# Side-chain swaps in a nanobody designed against ClpS

The target is the ATP-dependent Clp protease adapter protein ClpS from Verrucomicrobiota.

Target sequence: MAVAQLTSPEVVKEESVEDKVKEAFDQLWGVIVWNDPINLMSYVVYVFQRVLKMSKQDATRHMLEVHNKGKSMVAKETKEKAELLVHQLQGFGLQATMEKT

Starting nanobody, numbered sequentially along the chain: QVQLVESGGGLVQAGGSLRLSCAASGSLSGLEFMGWYRQAPGKQRELVAAIFTDGSTMYGDFVKGRFTISRGNAKNTVYLQMNSLSVEDTAVYYCAAWFFVTDFTLVSYWGQGTQVTVSS

A model of the two together, with the target as the first chain:
Amino acid sequence: MAVAQLTSPEVVKEESVEDKVKEAFDQLWGVIVWNDPINLMSYVVYVFQRVLKMSKQDATRHMLEVHNKGKSMVAKETKEKAELLVHQLQGFGLQATMEKT
Amino acid sequence: QVQLVESGGGLVQAGGSLRLSCAASGSLSGLEFMGWYRQAPGKQRELVAAIFTDGSTMYGDFVKGRFTISRGNAKNTVYLQMNSLSVEDTAVYYCAAWFFVTDFTLVSYWGQGTQVTVSS
């Protein structure tokens, strides 16, 4: 009578979810809004609140940075999310770009 | 509806210090931030320092850690402590207060300005 040999379960090495998350985090992109003398300060605050889900005070701080320093980094996100935010900000008439951080 | 009165300007030698004060009267409902701007002859007005209602601050790059904005106990007064002054800091200094009147309307009120003159 043949005895069925129970082999040790083959351990398939999987990339950990932690390793994949760490790699994604290391590839964050900054979303930059640039000064644009055409847009009103209050409009910029409104767009930041709507697109970036900032509080009014945080949006005002970033708007003031844009106005006085020429630009502000308003988000750090994964590449796909940063691309979406840039597209949305541009759709509201703002000058937005993204850069690898 | 809001009036701002600056004080504390004057003549100071390079390397010296001045403390500017700005007292606001009237309703502060809707206030987002108060701050100091400056304008030298022939130059555009530029932000020196801002203080938000949550106490956070912002400074112009030229400040380089030399100036400190703060709010008084009564919350309707802001101060600008200016240290290590140089002749390049000579300007009229204006206090300003910025309000949202509605979600879409941002308005500002300005004082008459106080002269700061830094001699070498």

All structures and effects on binding described here come from computation, not measurement.

1. The first variant combines D54N and M58V in the binder's CDR2 and is a poorer predicted binder than the starting design, which remains the baseline. In that baseline, Asp54 lies against target Gln57, and Met58 stretches across target Arg61, Leu64 and Glu65. The variant cannot be placed reliably on ClpS, and the effects of its swaps cannot be separated.

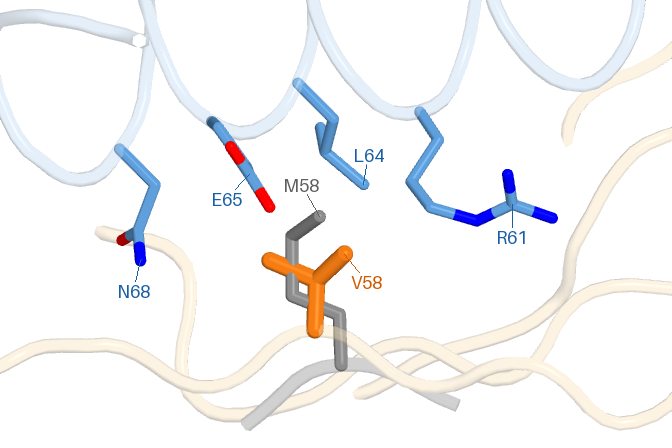
M58V beside target Arg61, Leu64, Glu65 and Asn68, with the old side chain in gray, the new one in orange and target residues in blue. Dashes in these pictures mark polar contacts in a single prediction; the text counts only contacts that most of the models share.

2. With M58N alone, predicted affinity is lower. No dependable bound structure emerges, but the short, polar asparagine is probably a poor substitute for a flexible methionine that covers target Leu64 and the nonpolar stems of Arg61 and Glu65.

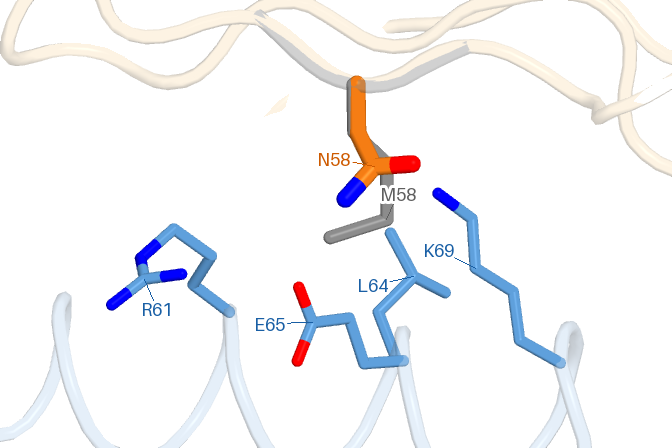
M58N, superimposed on the baseline pose, with target Arg61, Leu64, Glu65 and Lys69.

3. Pairing F52S with D54F in CDR2 gives a poorer predicted binder. The baseline's Phe52 rests on target Gln57, Thr60 and Arg61. The variant removes that ring and puts another in place of the acid beside Gln57. Its placement is uncertain, and either swap could be responsible.

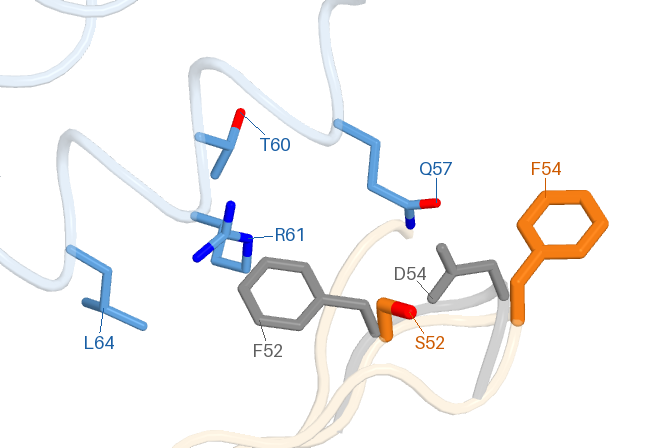
F52S and D54F, superimposed on the baseline pose, with target Gln57, Thr60, Arg61 and Leu64.

4. The single swap F52Q lowers predicted affinity. The new contacts are unresolved, but a flexible amide plausibly cannot replace the flat surface that phenylalanine lays against the target helix.

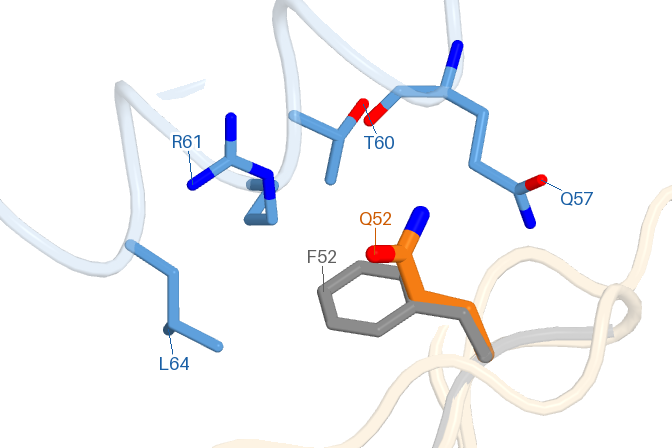
F52Q, superimposed on the baseline pose, with target Gln57, Thr60, Arg61 and Leu64.

5. D54N together with the CDR3 swap F100W makes a far better predicted binder, which becomes the baseline. Asn54 stays against target Gln57 and now hydrogen-bonds to it. Trp100 keeps the phenylalanine's contacts with target Val45 and Lys56, and its larger ring also reaches Ser42. This variant alone does not show which swap matters.

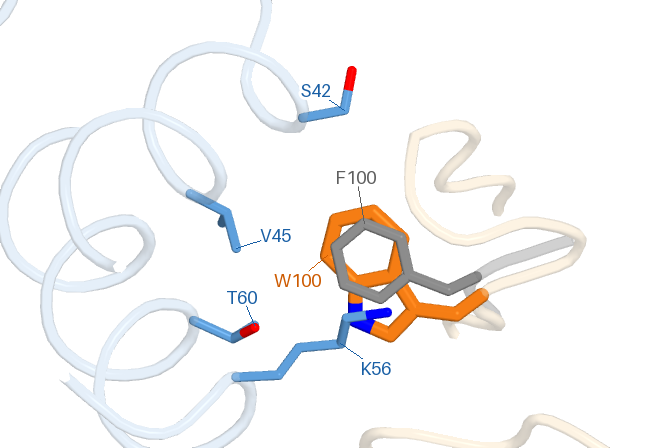
F100W with target Ser42, Val45, Lys56 and Thr60.

6. Under the reversal W100F, predicted affinity is far lower. The tryptophan that covers target Ser42, Val45 and Lys56 is gone, and the binder has no reliable placement. Because Asn54 is retained, this comparison isolates Trp100, whose broad indole probably fills the site better than a phenyl ring.

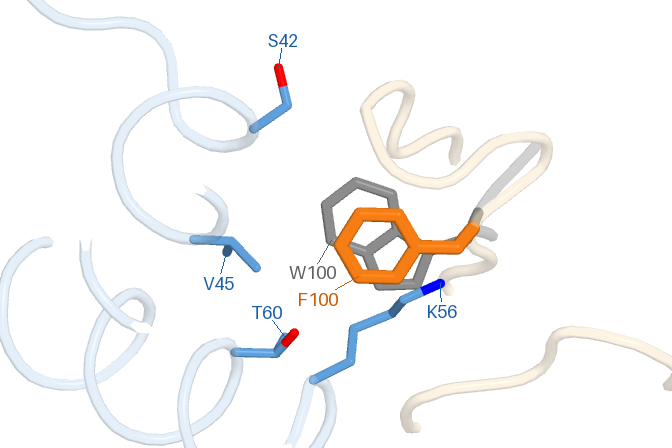
W100F with target Ser42, Val45, Lys56 and Thr60.

7. The N54T variant is a far poorer predicted binder. Threonine, like asparagine, touches and hydrogen-bonds to target Gln57, so the contacts at this position do not explain the result. Nearby, binder Phe52 loses contact with target Leu64, which may reflect a shift in the loop.

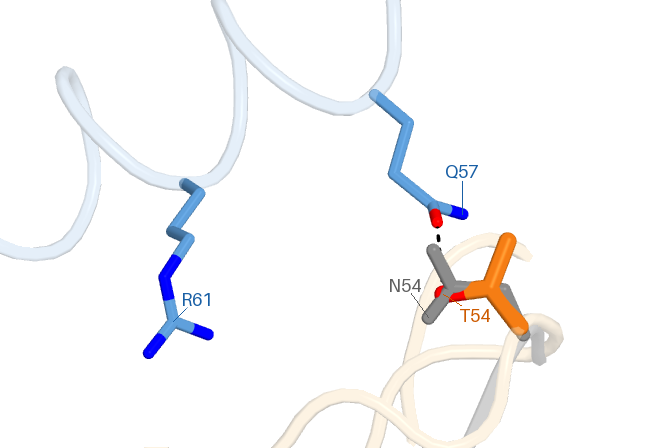
N54T with target Gln57 and Arg61.

8. L106F, in CDR3, leaves predicted affinity about the same and is not carried forward. Leu106 only grazes target Met41, Ser42 and Met63, whereas phenylalanine settles against Met41, Thr60 and Met63. Binder Phe33 meanwhile loses target Thr60, so the added ring may simply trade one contact for another.

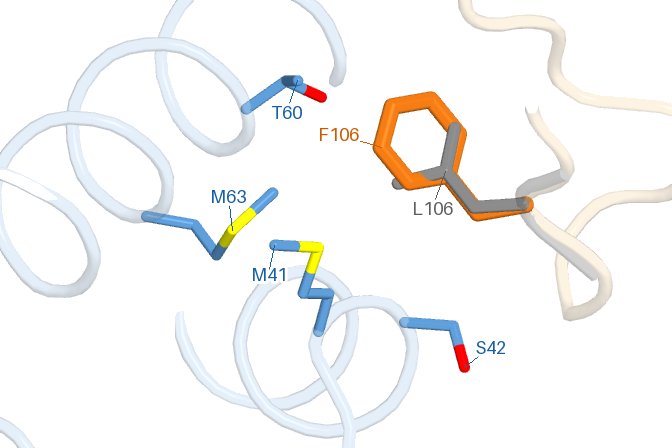
L106F with target Met41, Ser42, Thr60 and Met63.

9. Combining W100G and F104W in CDR3 yields a far poorer predicted binder. Glycine removes the side chain that covers target Ser42, Val45 and Lys56, while the other swap enlarges a residue whose backbone hydrogen-bonds to Ser42. The resulting pose is uncertain. Loss of Trp100 is a likely cause, given variant 6, although F104W is not tested alone.

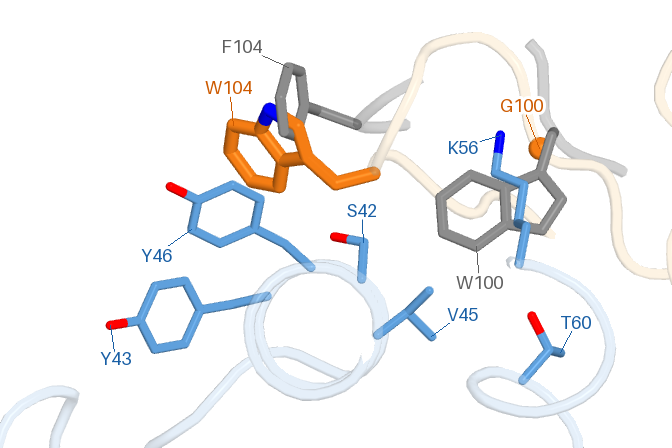
W100G and F104W with target Ser42, Tyr43, Val45, Tyr46, Lys56 and Thr60.

10. With N54H, predicted affinity is much lower. The bulkier imidazole may not fit where asparagine hydrogen-bonds to target Gln57, but there is no trustworthy bound structure to confirm this.

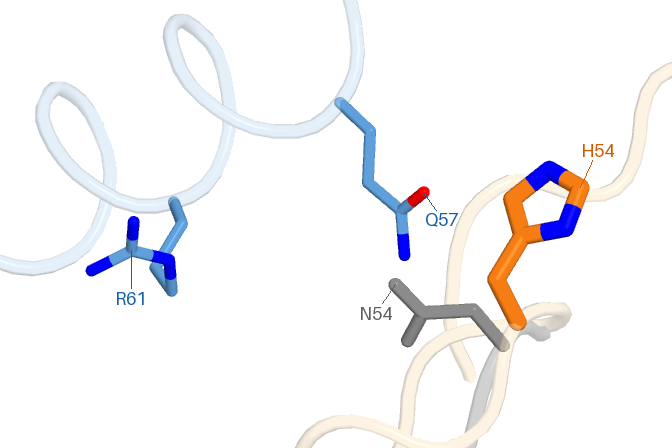
N54H with target Gln57 and Arg61.

11. N54D restores the starting residue and gives a better predicted binder, the new baseline. Aspartate gives up the hydrogen bond to target Gln57 but stays against it, and forms a salt bridge with target Arg61. Since the two side chains are nearly the same size, the negative charge is the likely advantage. Only F100W now differs from the start.

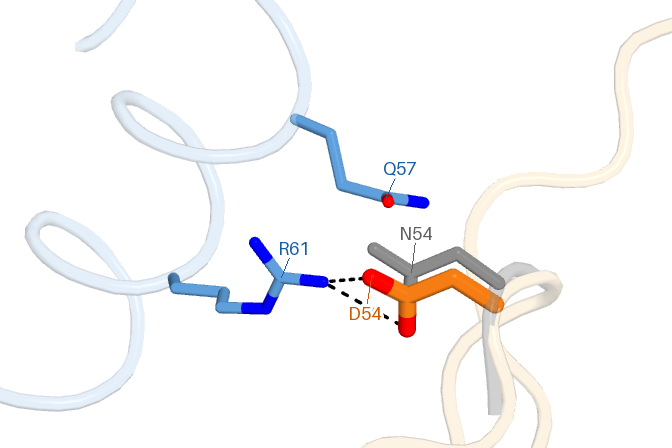
N54D with target Gln57 and Arg61.

12. Predicted affinity is higher with F52W, which joins the baseline. Trp52 keeps the phenylalanine's contacts with target Gln57, Arg61 and Leu64 but not Thr60. Around it, binder Asp54 and Ser56 gain hydrogen bonds to Gln57, and binder Thr57 gains a backbone hydrogen bond to Arg61. In exchange, the Asp54 salt bridge is lost, as are binder Glu32's contact with Gln57 and binder Thr53's hydrogen bond to it. The benefit may come from this rearrangement as well as from the larger ring.

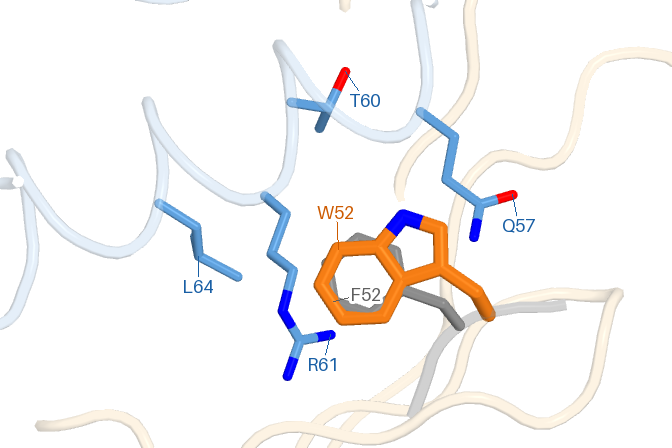
F52W with target Gln57, Thr60, Arg61 and Leu64.

13. The charge reversal D54K produces a far poorer predicted binder. Lysine leans on target Gln57 without the aspartate's hydrogen bond, and its positive charge is probably unfavorable near target Arg61.

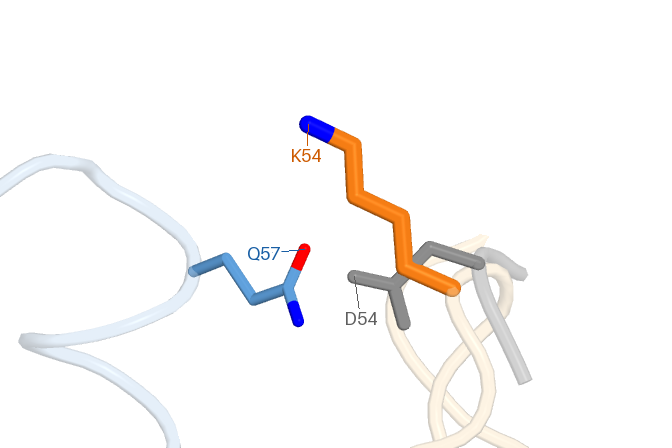
D54K with target Gln57.

14. When the CDR1 swap F33Y accompanies D54N, predicted affinity is far lower. Tyr33 keeps target Leu64 but loses Thr60, and Asn54 hydrogen-bonds to target Arg61 instead of Gln57. Binder Trp52 and Ser56 lose their interactions with Gln57, and binder Thr57 its bond to Arg61. New contacts, from binder Tyr37 to target Asn68 and binder Met58 to target Lys69, apparently do not compensate. Neither swap can be singled out.

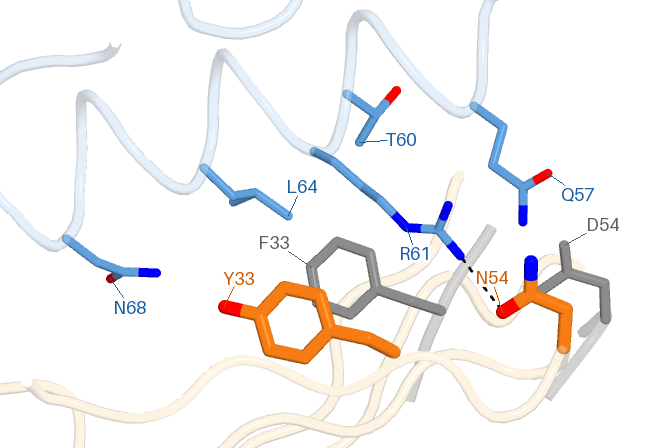
F33Y and D54N with target Gln57, Thr60, Arg61, Leu64 and Asn68.

15. The variant carrying D54T and F104V is a much poorer predicted binder. Thr54 preserves the hydrogen bond to target Gln57, while binder Ser56 switches from Gln57 to target Arg61. Valine loses Phe104's contact with target Tyr46 and its backbone hydrogen bond to target Ser42, which it only brushes. Both the missing ring and the missing charge may contribute.

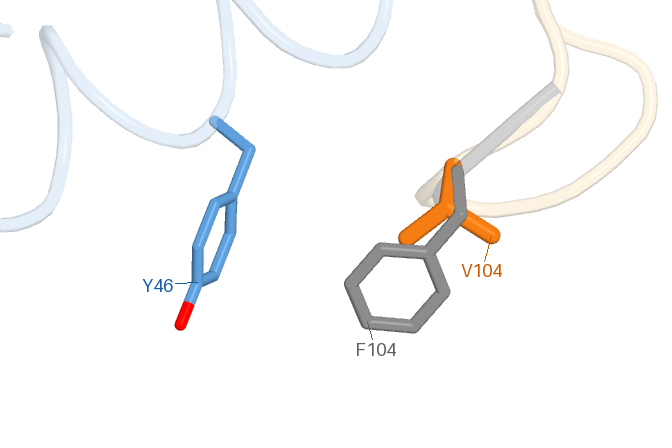
F104V with target Tyr46.

16. S56D in CDR2, combined with F104P, gives far lower predicted affinity. Asp56 trades serine's hydrogen bond to target Gln57 for a salt bridge with Arg61. Proline still touches target Tyr46 but loses the backbone hydrogen bond to Ser42, perhaps because it constrains the loop and has no amide hydrogen. Binder Trp100 also parts from Ser42. Each swap's share is unknown.

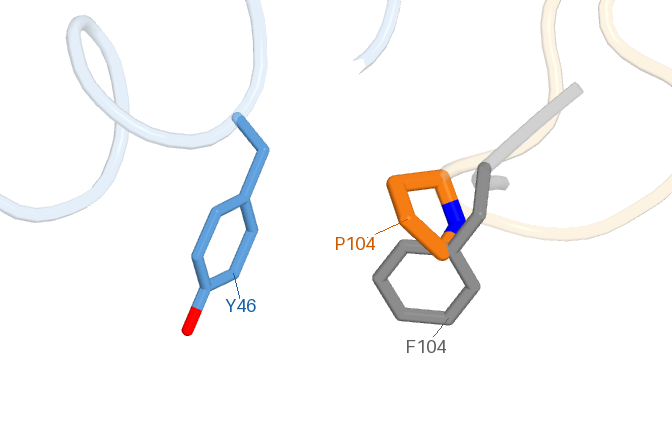
F104P with target Tyr46.

17. M58E makes the nanobody a far poorer predicted binder. Glutamate reaches target Lys69 in a salt bridge, but it abandons methionine's packing against Arg61, Leu64 and Glu65 and sits near the like charge of Glu65. Binder Phe33 loses target Thr60, and binder Trp52 and Ser56 lose Gln57. Repulsion and lost packing seem to outweigh the gains, which include contacts from binder Tyr37 to target Asn68 and a restored salt bridge from binder Asp54 to Arg61.

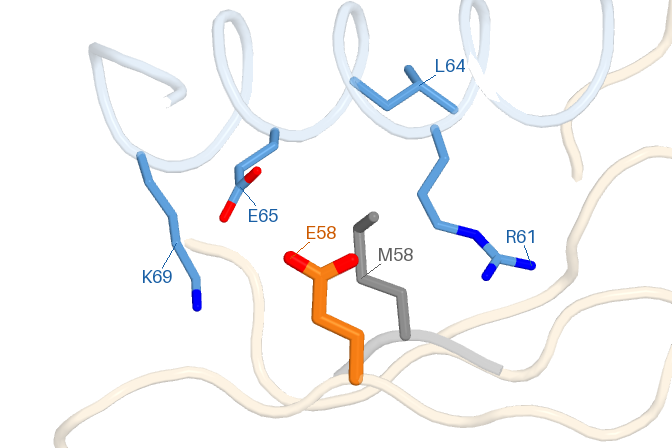
M58E with target Arg61, Leu64, Glu65 and Lys69.

18. With D103G in CDR3, predicted affinity is lower. A backbone hydrogen bond to target Lys56 replaces aspartate's salt bridge with that residue, and binder Phe104 loses contact with target Tyr46. The lost charge pairing and a more flexible loop are both plausible causes.

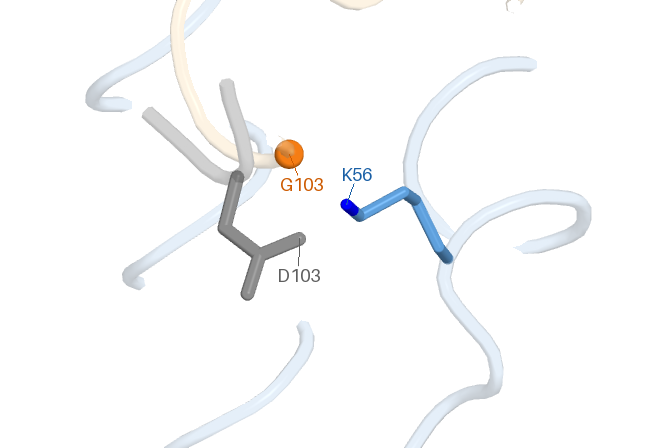
D103G with target Lys56.

The best design of the series is variant 12, which differs from the start by F52W and F100W. It is a far better predicted binder than the starting nanobody, and its interface is modelled with moderate confidence.

Final sequence: QVQLVESGGGLVQAGGSLRLSCAASGSLSGLEFMGWYRQAPGKQRELVAAIWTDGSTMYGDFVKGRFTISRGNAKNTVYLQMNSLSVEDTAVYYCAAWFWVTDFTLVSYWGQGTQVTVSS

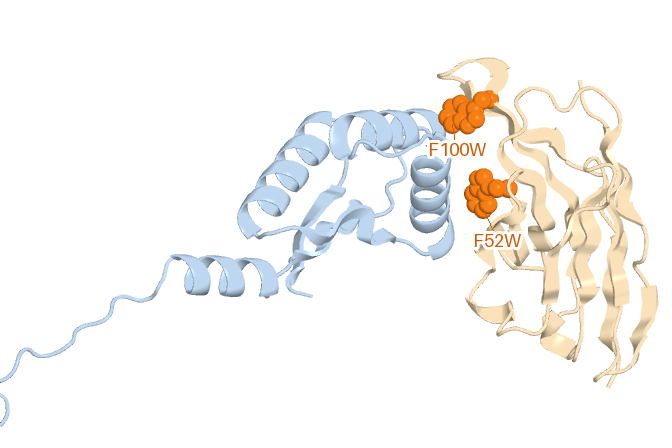
The final complex, with the target in pale blue, the binder in pale orange and the F52W and F100W side chains as orange spheres.

Against this helical face of ClpS, the predictions favor large aromatic side chains at binder positions 52 and 100: Trp52 over target Gln57, Arg61 and Leu64, and Trp100 over target Ser42, Val45 and Lys56. They also favor a long, nonpolar methionine at 58, aspartate at 54 near target Gln57 and Arg61, and aspartate at 103 opposite target Lys56. Binder Phe33 on target Thr60 and Leu64, and binder Phe104 on target Tyr46, appear worth keeping, though both are changed only in paired swaps. Binder Leu47, Asp61 and Trp98 also contact the target but are untested.

The predictions disfavor small or polar replacements at 52 and 58, a smaller residue at 100, a neutral or positive residue at 54, glycine at 103, and an acid beside target Glu65. Extra bulk at 106 brings no clear predicted gain, and a new salt bridge is no assurance of higher predicted affinity when existing packing and hydrogen bonds are lost with it.